User: A binder at this site faces a mixed chemical problem: covering greasy helix surfaces, hydrogen-bonding to a strand edge and accommodating the charges around them. The target is a phosphoribosyltransferase domain-containing protein from Sphingobium.

Target sequence: MTGFGIGLGSNVTARPETPLMLAARLMLRAIRAAGYEEGATIVPVPSGTHTRPGSDFVGGRIARVIEIRDPNFASAPLLHFARSVPRTAAGRRRTETALRVNLRASAMIPSKRRVILLDDVMTTGAHLRAAAGFLAERGIRVDDAFVVARQAVNCPENMFNVPVLDL

Starting minibinder: MELEFPARDEDGRPVEVELDVGGIEQPKIFRDPDDPFRVVNILSEDDNSDSDPAERERTRQAIDLFLRSLRRER

Here is the predicted structure of the unmutated complex.
């Protein structure tokens, strides 16, 4: 079995880590730096095909590793979709609304601690807004969402401004 | 703390992913004024217009490879 190594910064040899271990480590660092050093409940956003409570999905894996590394954080992978999410969605707001009405919670989401959202990739931000809206309808406020990466879909060097937040 | 198997390429072969991206020390924060929350992005390519275009492309490719590896890992 081949080991996995990732270098960070110029010419520093990283220790062997899988992509999951690295993503969780960097995410935890960012979460703590954003003011959550005392912990939080992490609600990962379900993948579009995550339709059964307890089934595996990438956000849940990241949240679980974070919880293992720092028990001040609780992984709450309690959201799923009632039906698989179609690949083709029109319009930012229509997609968000459709996703939100499709969300389900398999148990009451603990909110004694602050709640944060987590996802691996953000494109339009519709999934994050849908999850945040779903939680807001249940009295749960989210101030921060953490993503591993944002997929660049625009021309950043174009005269049109790209740094506008996408959810 | 046991990890899943290492990342795999498009053919299913194990790979060693090397990620060397600018900006990783300070995650980029995004806030749509209409939303009640910030988005904190961990890995981002450098948006500096003075950056070497070839270097920006390599960073984008490294991030893309990392994301694909992450999604395949079980």
């Amino acid at each position: 079995m081949t080991g996995f190594g990732i270098g960070l910064g110029s010419n520093v040899t990283a220790r062997p880590e899988t992509p999951l271990m690295l993503a969780a480590r960097l995410m935890l660092r960012a979460i703590r730096a954003a003011g959550y050093e005392e912990g939080a409940t992490i609600v990962p956003v379900p993948s579009g095909t995550h339709t059964r409570p307890g089934s595996d999905f990438v956000g849940g894996r990241i949240a679980r590793v974070i919880e293992i590394r720092d028990p001040n954080f609780a992984s709450a992978p309690l959201l799923h979709f009632a039906r698989s999410v179609p690949r083709t969605a029109a319009g930012r707001r229509r997609t968000e609304t459709a996703l939100r009405v499709n969300l389900r919670a398999s148990a009451m989401i603990p909110s004694k601690r602050r709640v944060i959202l987590l996802d691996d990739v953000m494109t339009t931000g519709a999934h994050l807004r849908a999850a945040a809206g779903f939680l807001a309808e249940r009295g749960i406020r989210v101030d921060d969402a953490f993503v591993v990466a944002r997929q660049a879909v625009n021309c950043p060097e174009n005269m049109f401004n790209v740094p506008v937040l996408d959810l | 703390m046991e990890l899943e198997f290492p990342a795999r390429d498009e053919d299913g072969r194990p790979v060693e992913v090397e990620l060397d991206v600018g900006g990783i020390e300070q995650p980029k924060i995004f806030r749509d004024p209409d939303d009640p929350f910030r988005v904190v992005n961990i890995l981002s390519e450098d948006d500096n217009s003075d950056s070497d275009p070839a270097e920006r492309e390599r960073t984008r490719q490294a991030i893309d490879l990392f994301l694909r590896s992450l999604r395949r890992e079980r």

How does this design meet the site?

Model: All structures here are computer models, and the binding outcomes are predicted from them, not measured. Binder residues 38 to 43 run alongside target Asp143 to Val148, pairing backbones. A binder helix sets Phe66, Leu67 and Leu70 against a nonpolar patch that includes target Pro19, Ala23 and Val148. This design is the current lead until a variant improves on it.

User: What happens with serine in place of the binder's Glu73?

Model: It is expected to enhance affinity. Serine gives up glutamate's hydrogen bond to target Thr18, keeps those to Leu20 and Arg61, and adds contact with Pro19. The binder shifts, bringing its Leu70 against target Ile62. A shorter, uncharged side chain may let the helix settle better. Ser73 is kept.

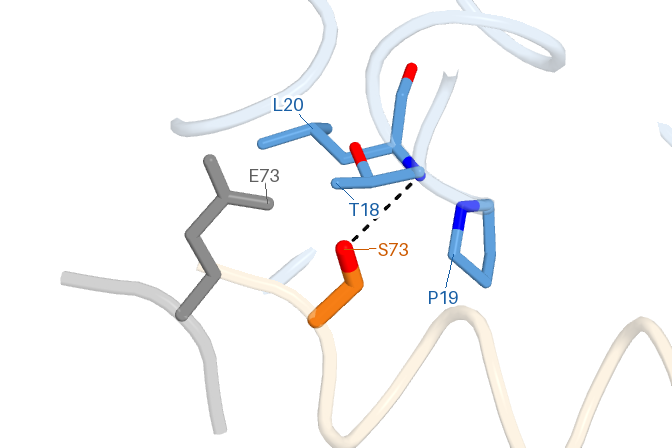
Serine in place of Glu73 near target Thr18, Pro19 and Leu20, with the old side chain gray, the new orange and target residues blue. In every panel, a dashed line is a polar contact in that particular model; some don't hold up in repeat predictions, and the text doesn't count them.

User: And tyrosine in place of Glu4, with glutamate in place of Pro6?

Model: The pair is expected to enhance affinity, and both carry forward. Neither old residue holds a steady contact in the current lead. In a shifted pose, Tyr4 rests on target Arg15 and Pro16, while Glu6 meets target Pro16 and pairs backbones with Glu17. Aromatic rings stack well on proline, and replacing a proline frees a backbone NH, so either could contribute.

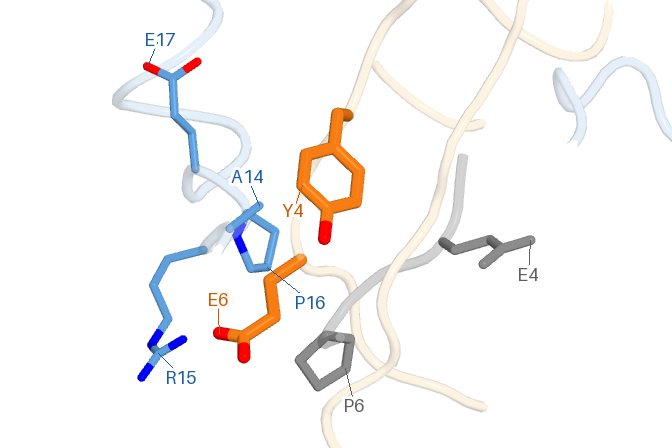
Tyrosine in place of Glu4 and glutamate in place of Pro6 near target Arg15, Pro16 and Glu17, with the old binder overlaid on the new pose.

User: What about leucine in place of Ile42 and lysine in place of Leu70?

Model: Expected affinity falls sharply, so the current lead stands. Ile42 normally touches target Leu26 and Met27, and Leu70 sits among target Pro19, Leu20, Ala23, Val58 and Ile62. The variant cannot be placed reliably, so the cost of burying lysine's charge is only a plausible explanation.

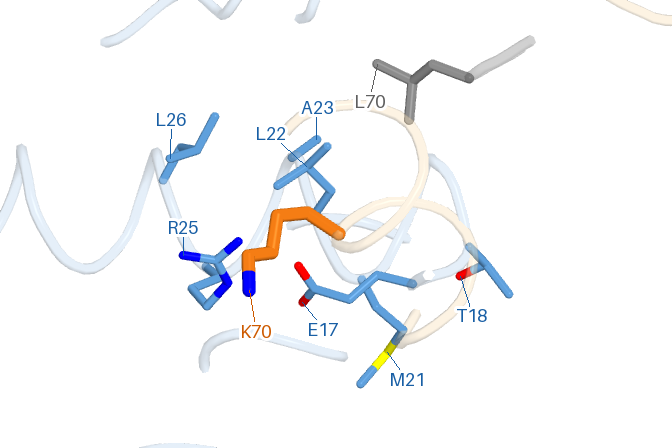
Lysine in place of Leu70, with the variant overlaid on the earlier pose and target Leu22, Ala23 and Leu26 drawn.

User: Alanine in place of Glu10, with serine in place of Asn41?

Model: This is expected to enhance affinity and becomes the current lead. Position 10 has no lasting contact either way. Ser41 keeps the hydrogen bond to target Arg150's backbone while shedding asparagine's packing, and binder Ile42 and Leu43 gain backbone bonds to target Val148 and Arg150. The smaller residue may allow closer pairing, though its effect is not isolated.

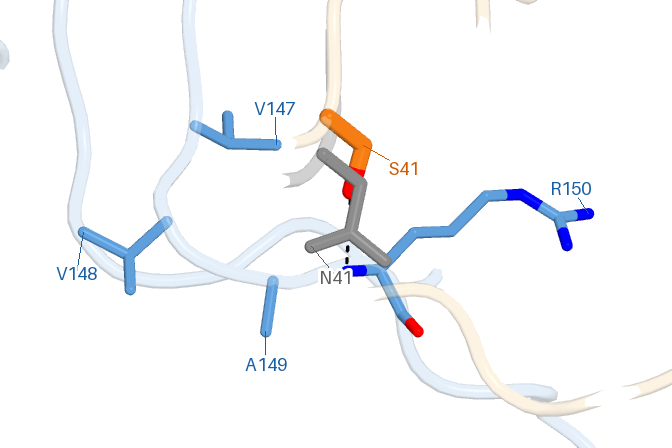
Serine in place of Asn41 beside target Val147 to Arg150.

User: How do aspartate in place of Ser44 and alanine in place of Ser69 fare?

Model: Together they are expected to enhance affinity, and both stay. Where Ser44 only grazes target Arg150, Asp44 forms a salt bridge, and binder Asp46 gains one too. Ala69 touches target Pro19 as serine does, but with a nonpolar methyl group. Either the charge pairing or the greasier contact might be responsible.

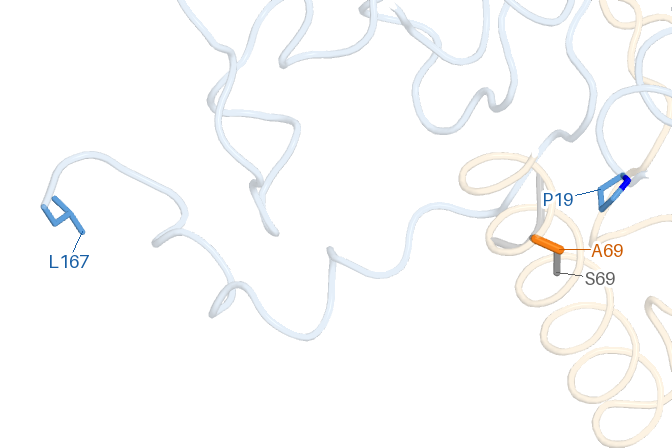
Alanine in place of Ser69 near target Pro19 and Leu167.

User: Proline in place of Glu45?

Model: That is expected to reduce affinity and is dropped. Glu45 pairs backbones with target Arg150, lies against Gln151 and hydrogen-bonds to Ala152. Proline merely brushes Arg150. With no backbone NH or polar side chain, it probably cannot sustain those bonds.

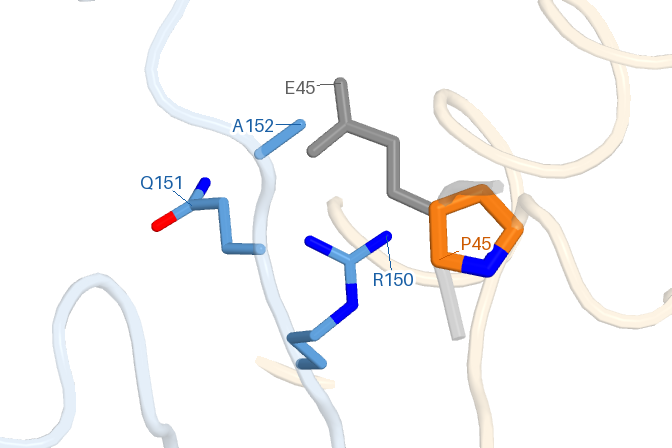
Proline in place of Glu45 beside target Arg150, Gln151 and Ala152.

User: What of tyrosine in place of Glu6 and tryptophan in place of Ser41?

Model: They are expected to reduce affinity greatly, and neither is kept. Position 6 loses its backbone bond to target Glu17. Tryptophan reaches target Met122, Val147 and Arg150, where serine makes little contact, but the binder moves and its Glu45 loses the backbone bond to Arg150. The bulky ring may disturb the pairing, though either substitution could be at fault.

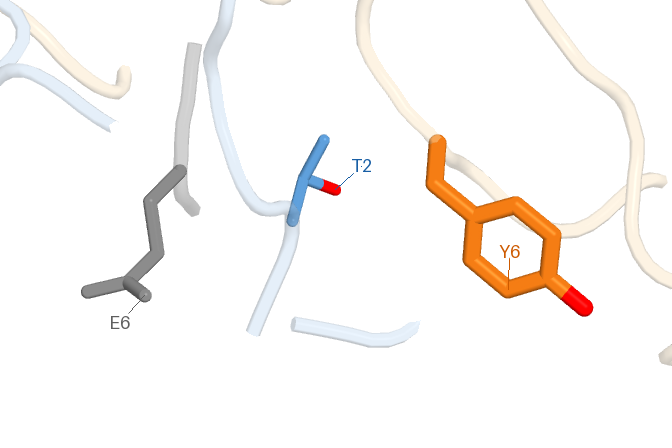
Tyrosine in place of Glu6 near target Thr2, with the old binder overlaid on the new pose.

User: Valine in place of Leu3?

Model: A large reduction in affinity is expected, so Leu3 stays. Both residues touch target Leu22, but binder Glu6 loses its backbone bond to target Glu17, and binder Leu67 leaves target Val148. The local contact does not explain so large an effect.

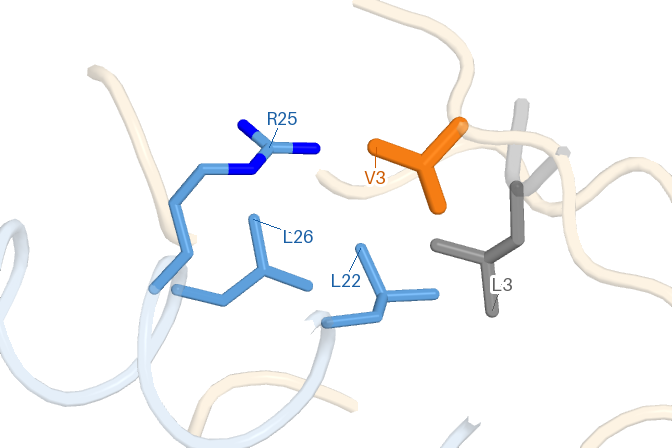
Valine in place of Leu3 near target Leu22, Arg25 and Leu26, with the old binder overlaid on the new pose.

User: What does phenylalanine in place of Asp35 do?

Model: It is expected to reduce affinity and is set aside. The ring lies against target Met122, Gly125 and Arg129, but aspartate's salt bridge to Arg129 is gone. The added packing apparently does not repay the lost charge pair.

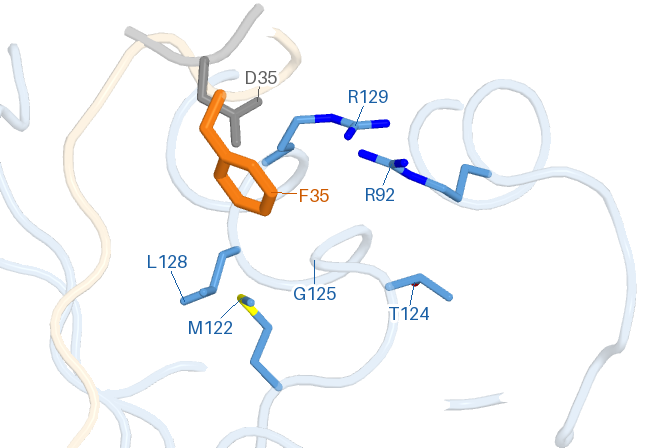
Phenylalanine in place of Asp35 near target Met122, Gly125 and Arg129.

User: Tyrosine in place of Glu6, now with tryptophan in place of Leu67?

Model: Predicted affinity drops steeply, leaving the current lead unchanged. Tyr6 keeps glutamate's contacts here. Leu67 touches target Val121, Val148, Ala149 and Gln151, whereas tryptophan retains only Val121. The pose shifts and binder Leu43 loses its backbone bond to target Arg150, suggesting that the ring fits poorly, although tyrosine may share the blame.

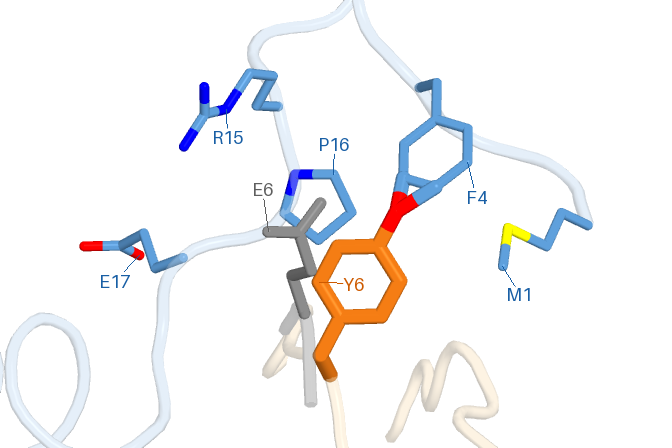
Tyrosine in place of Glu6 near target Arg15, Pro16 and Glu17.

User: And alanine in place of Ile42?

Model: Affinity is expected to stay about the same, and Ile42 remains. Alanine loses target Met27 but still touches Leu26 and Val148 and keeps the backbone bonds to Val147 and Val148. This position seems to work more through its backbone than its bulk.

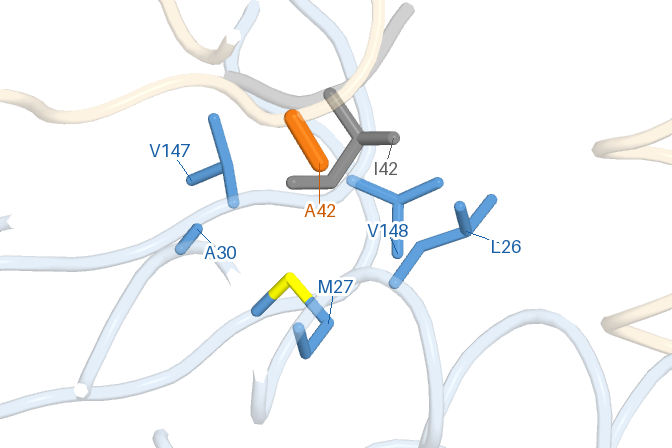
Alanine in place of Ile42 among target Leu26, Met27, Val147 and Val148.

User: Glutamine in place of Leu67, plus aspartate in place of Arg74?

Model: These are expected to reduce affinity severely and are not adopted. Glutamine hydrogen-bonds to target Asp120's backbone but keeps only Ala149 of leucine's packing partners. Asp74 forfeits arginine's salt bridge to target Asp56. Both losses could matter.

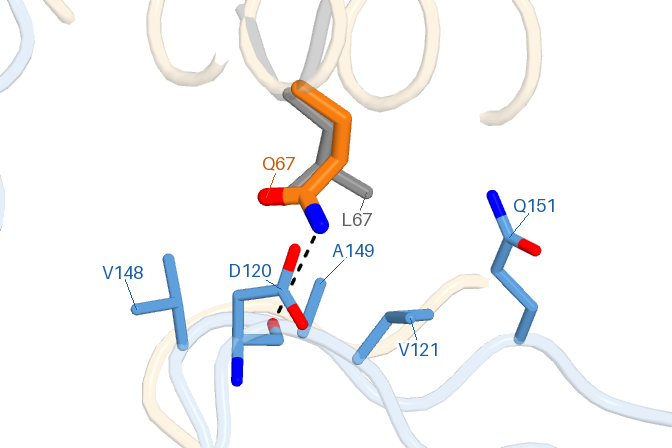
Glutamine in place of Leu67 near target Asp120, Val121, Val148 and Ala149.

User: How about phenylalanine in place of Asp44 and asparagine in place of Ser73?

Model: Little change in affinity is expected, so the current lead holds. Binder positions 44 and 46 lose their salt bridges to target Arg150, while Asn73 keeps serine's contacts and adds a hydrogen bond to target Thr18. The effects may cancel, or both may be small.

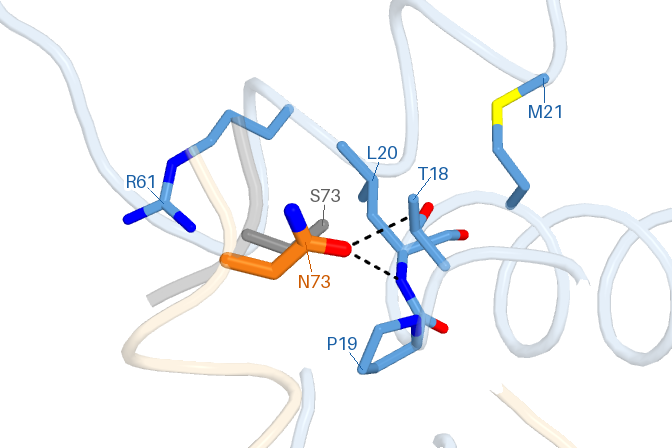
Asparagine in place of Ser73 near target Thr18, Pro19, Leu20 and Arg61.

User: Arginine in place of Glu6, with lysine in place of Phe66?

Model: The variant is expected to reduce affinity greatly and is discarded. Neither new residue holds a steady contact, and the binder shifts. Gone are Glu6's backbone bond to target Glu17 and Phe66's cover over target Pro19, Leu22, Ala23 and Val148. Lysine is presumably ill suited to that oily surface, though its share is unknown.

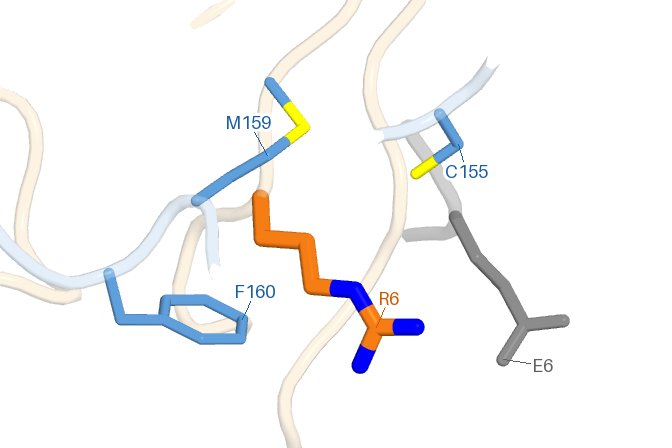
Arginine in place of Glu6 near target Cys155, Met159 and Phe160, with the old binder overlaid on the new pose.

User: What follows from isoleucine in place of Phe30 and serine in place of Arg38?

Model: Predicted affinity is essentially unchanged, and neither is taken up. Isoleucine still touches target Arg150. Ser38 loses the salt bridge to target Asp144 yet keeps the backbone bonds to Asp143 and Ala145, which suggests that this bridge is dispensable.

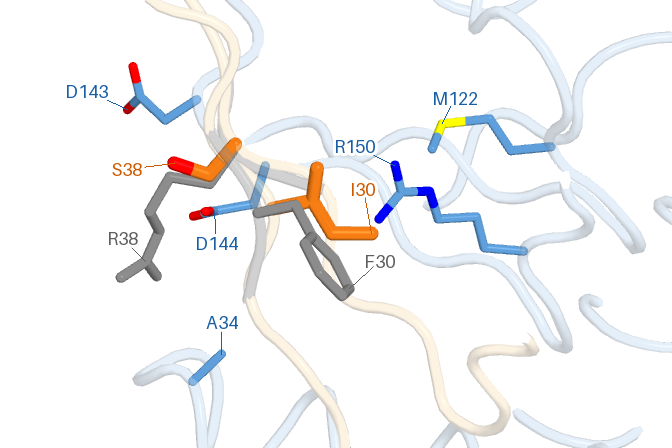
Serine in place of Arg38 and isoleucine in place of Phe30 near target Asp143, Asp144 and Arg150.

User: Methionine in place of Phe5, with alanine in place of Leu67?

Model: Much lower affinity is expected, so both are dropped. Methionine loses the ring's contacts with target Pro19 and Leu22, while alanine just skims target Val121 and misses leucine's other partners. The pose shifts, plausibly because two hydrophobic supports shrink at once.

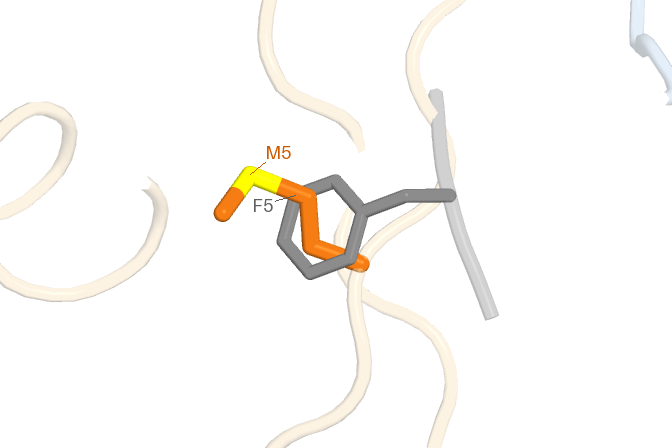
Methionine in place of Phe5, with the old binder overlaid on the new pose and no target residue close enough to draw.

User: Isoleucine in place of Tyr4, and aspartate in place of Leu70?

Model: This pair is expected to reduce affinity sharply and is not kept. Ile4 still meets target Pro16. In a shifted pose, Asp70 abandons leucine's nonpolar pocket and lies near target Asp120, another negative charge. Lost packing and repulsion there seem the likelier causes.

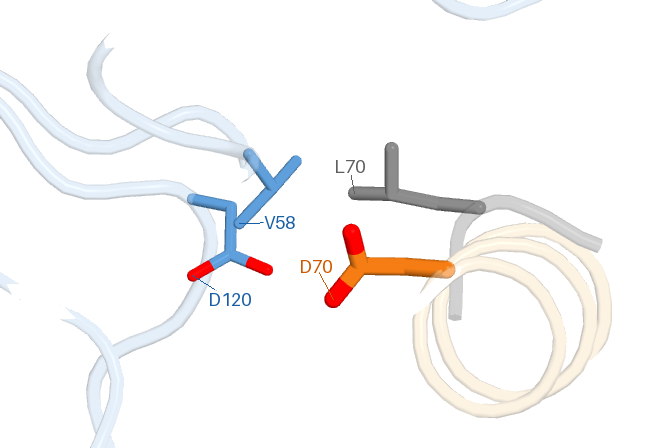
Aspartate in place of Leu70 near target Val58 and Asp120, with the old binder overlaid on the new pose.

User: Tyrosine in place of Glu6, together with isoleucine in place of Leu70?

Model: Expected affinity is greatly reduced, and the current lead stays. Tyr6 loses hold of target Pro16 and Glu17. Ile70 keeps target Pro19, Ala23 and Ile62 but loses Leu20, Val58 and Val148. The pocket may prefer leucine's shape, but every variant carrying Tyr6 fares badly, so the causes cannot be separated.

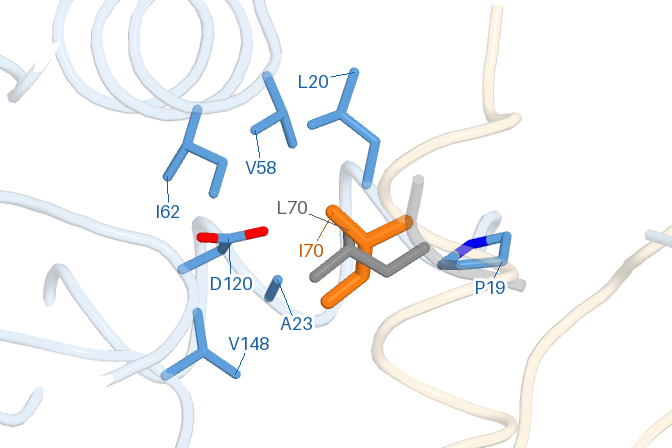
Isoleucine in place of Leu70 among target Pro19, Leu20, Ala23, Val58, Ile62 and Val148.

User: Which design is best overall, and what does this target want?

Model: The best carries Tyr4, Glu6, Ala10, Ser41, Asp44, Ala69 and Ser73. Together they are expected to enhance affinity greatly over the start, and the interface is modeled with confidence.

Its sequence: MELYFEARDADGRPVEVELDVGGIEQPKIFRDPDDPFRVVSILDEDDNSDSDPAERERTRQAIDLFLRALRRSR

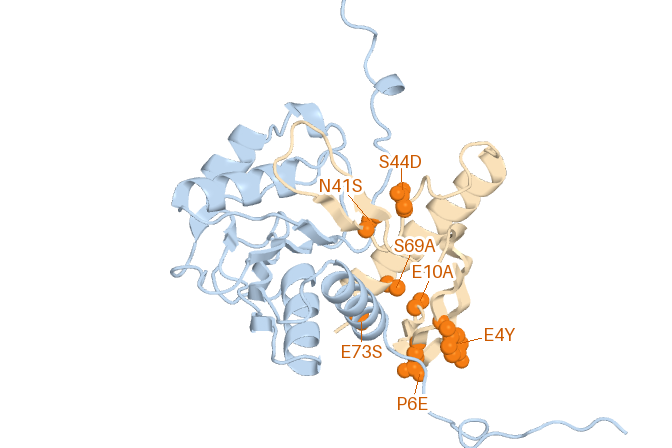
The whole final complex, with the target pale blue, the binder pale orange and side chains that differ from the start as orange spheres.

The predictions favor well-fitted hydrophobic side chains at binder Leu3, Phe5, Phe66, Leu67 and Leu70, covering the target surface around Pro19, Leu22, Ala23 and Val148. Every variant altering one of these fares far worse, even with a conservative substitution, although only Leu3 is changed alone.

They also favor backbone pairing, from binder residues 38 to 45 onto target Asp143 to Arg150, and from binder Glu6 onto target Glu17. Binder positions 38 and 42 tolerate smaller side chains, and small polar residues appear to suit 41 and 73. At the rim, aspartate is preferred to phenylalanine at binder position 35, facing target Arg129, while the case for acidic residues near target Arg150 is less certain.

The models argue against charges in the hydrophobic patch, proline at binder position 45 and, on evidence from paired substitutions only, tryptophan at 41 or 67 and tyrosine at 6.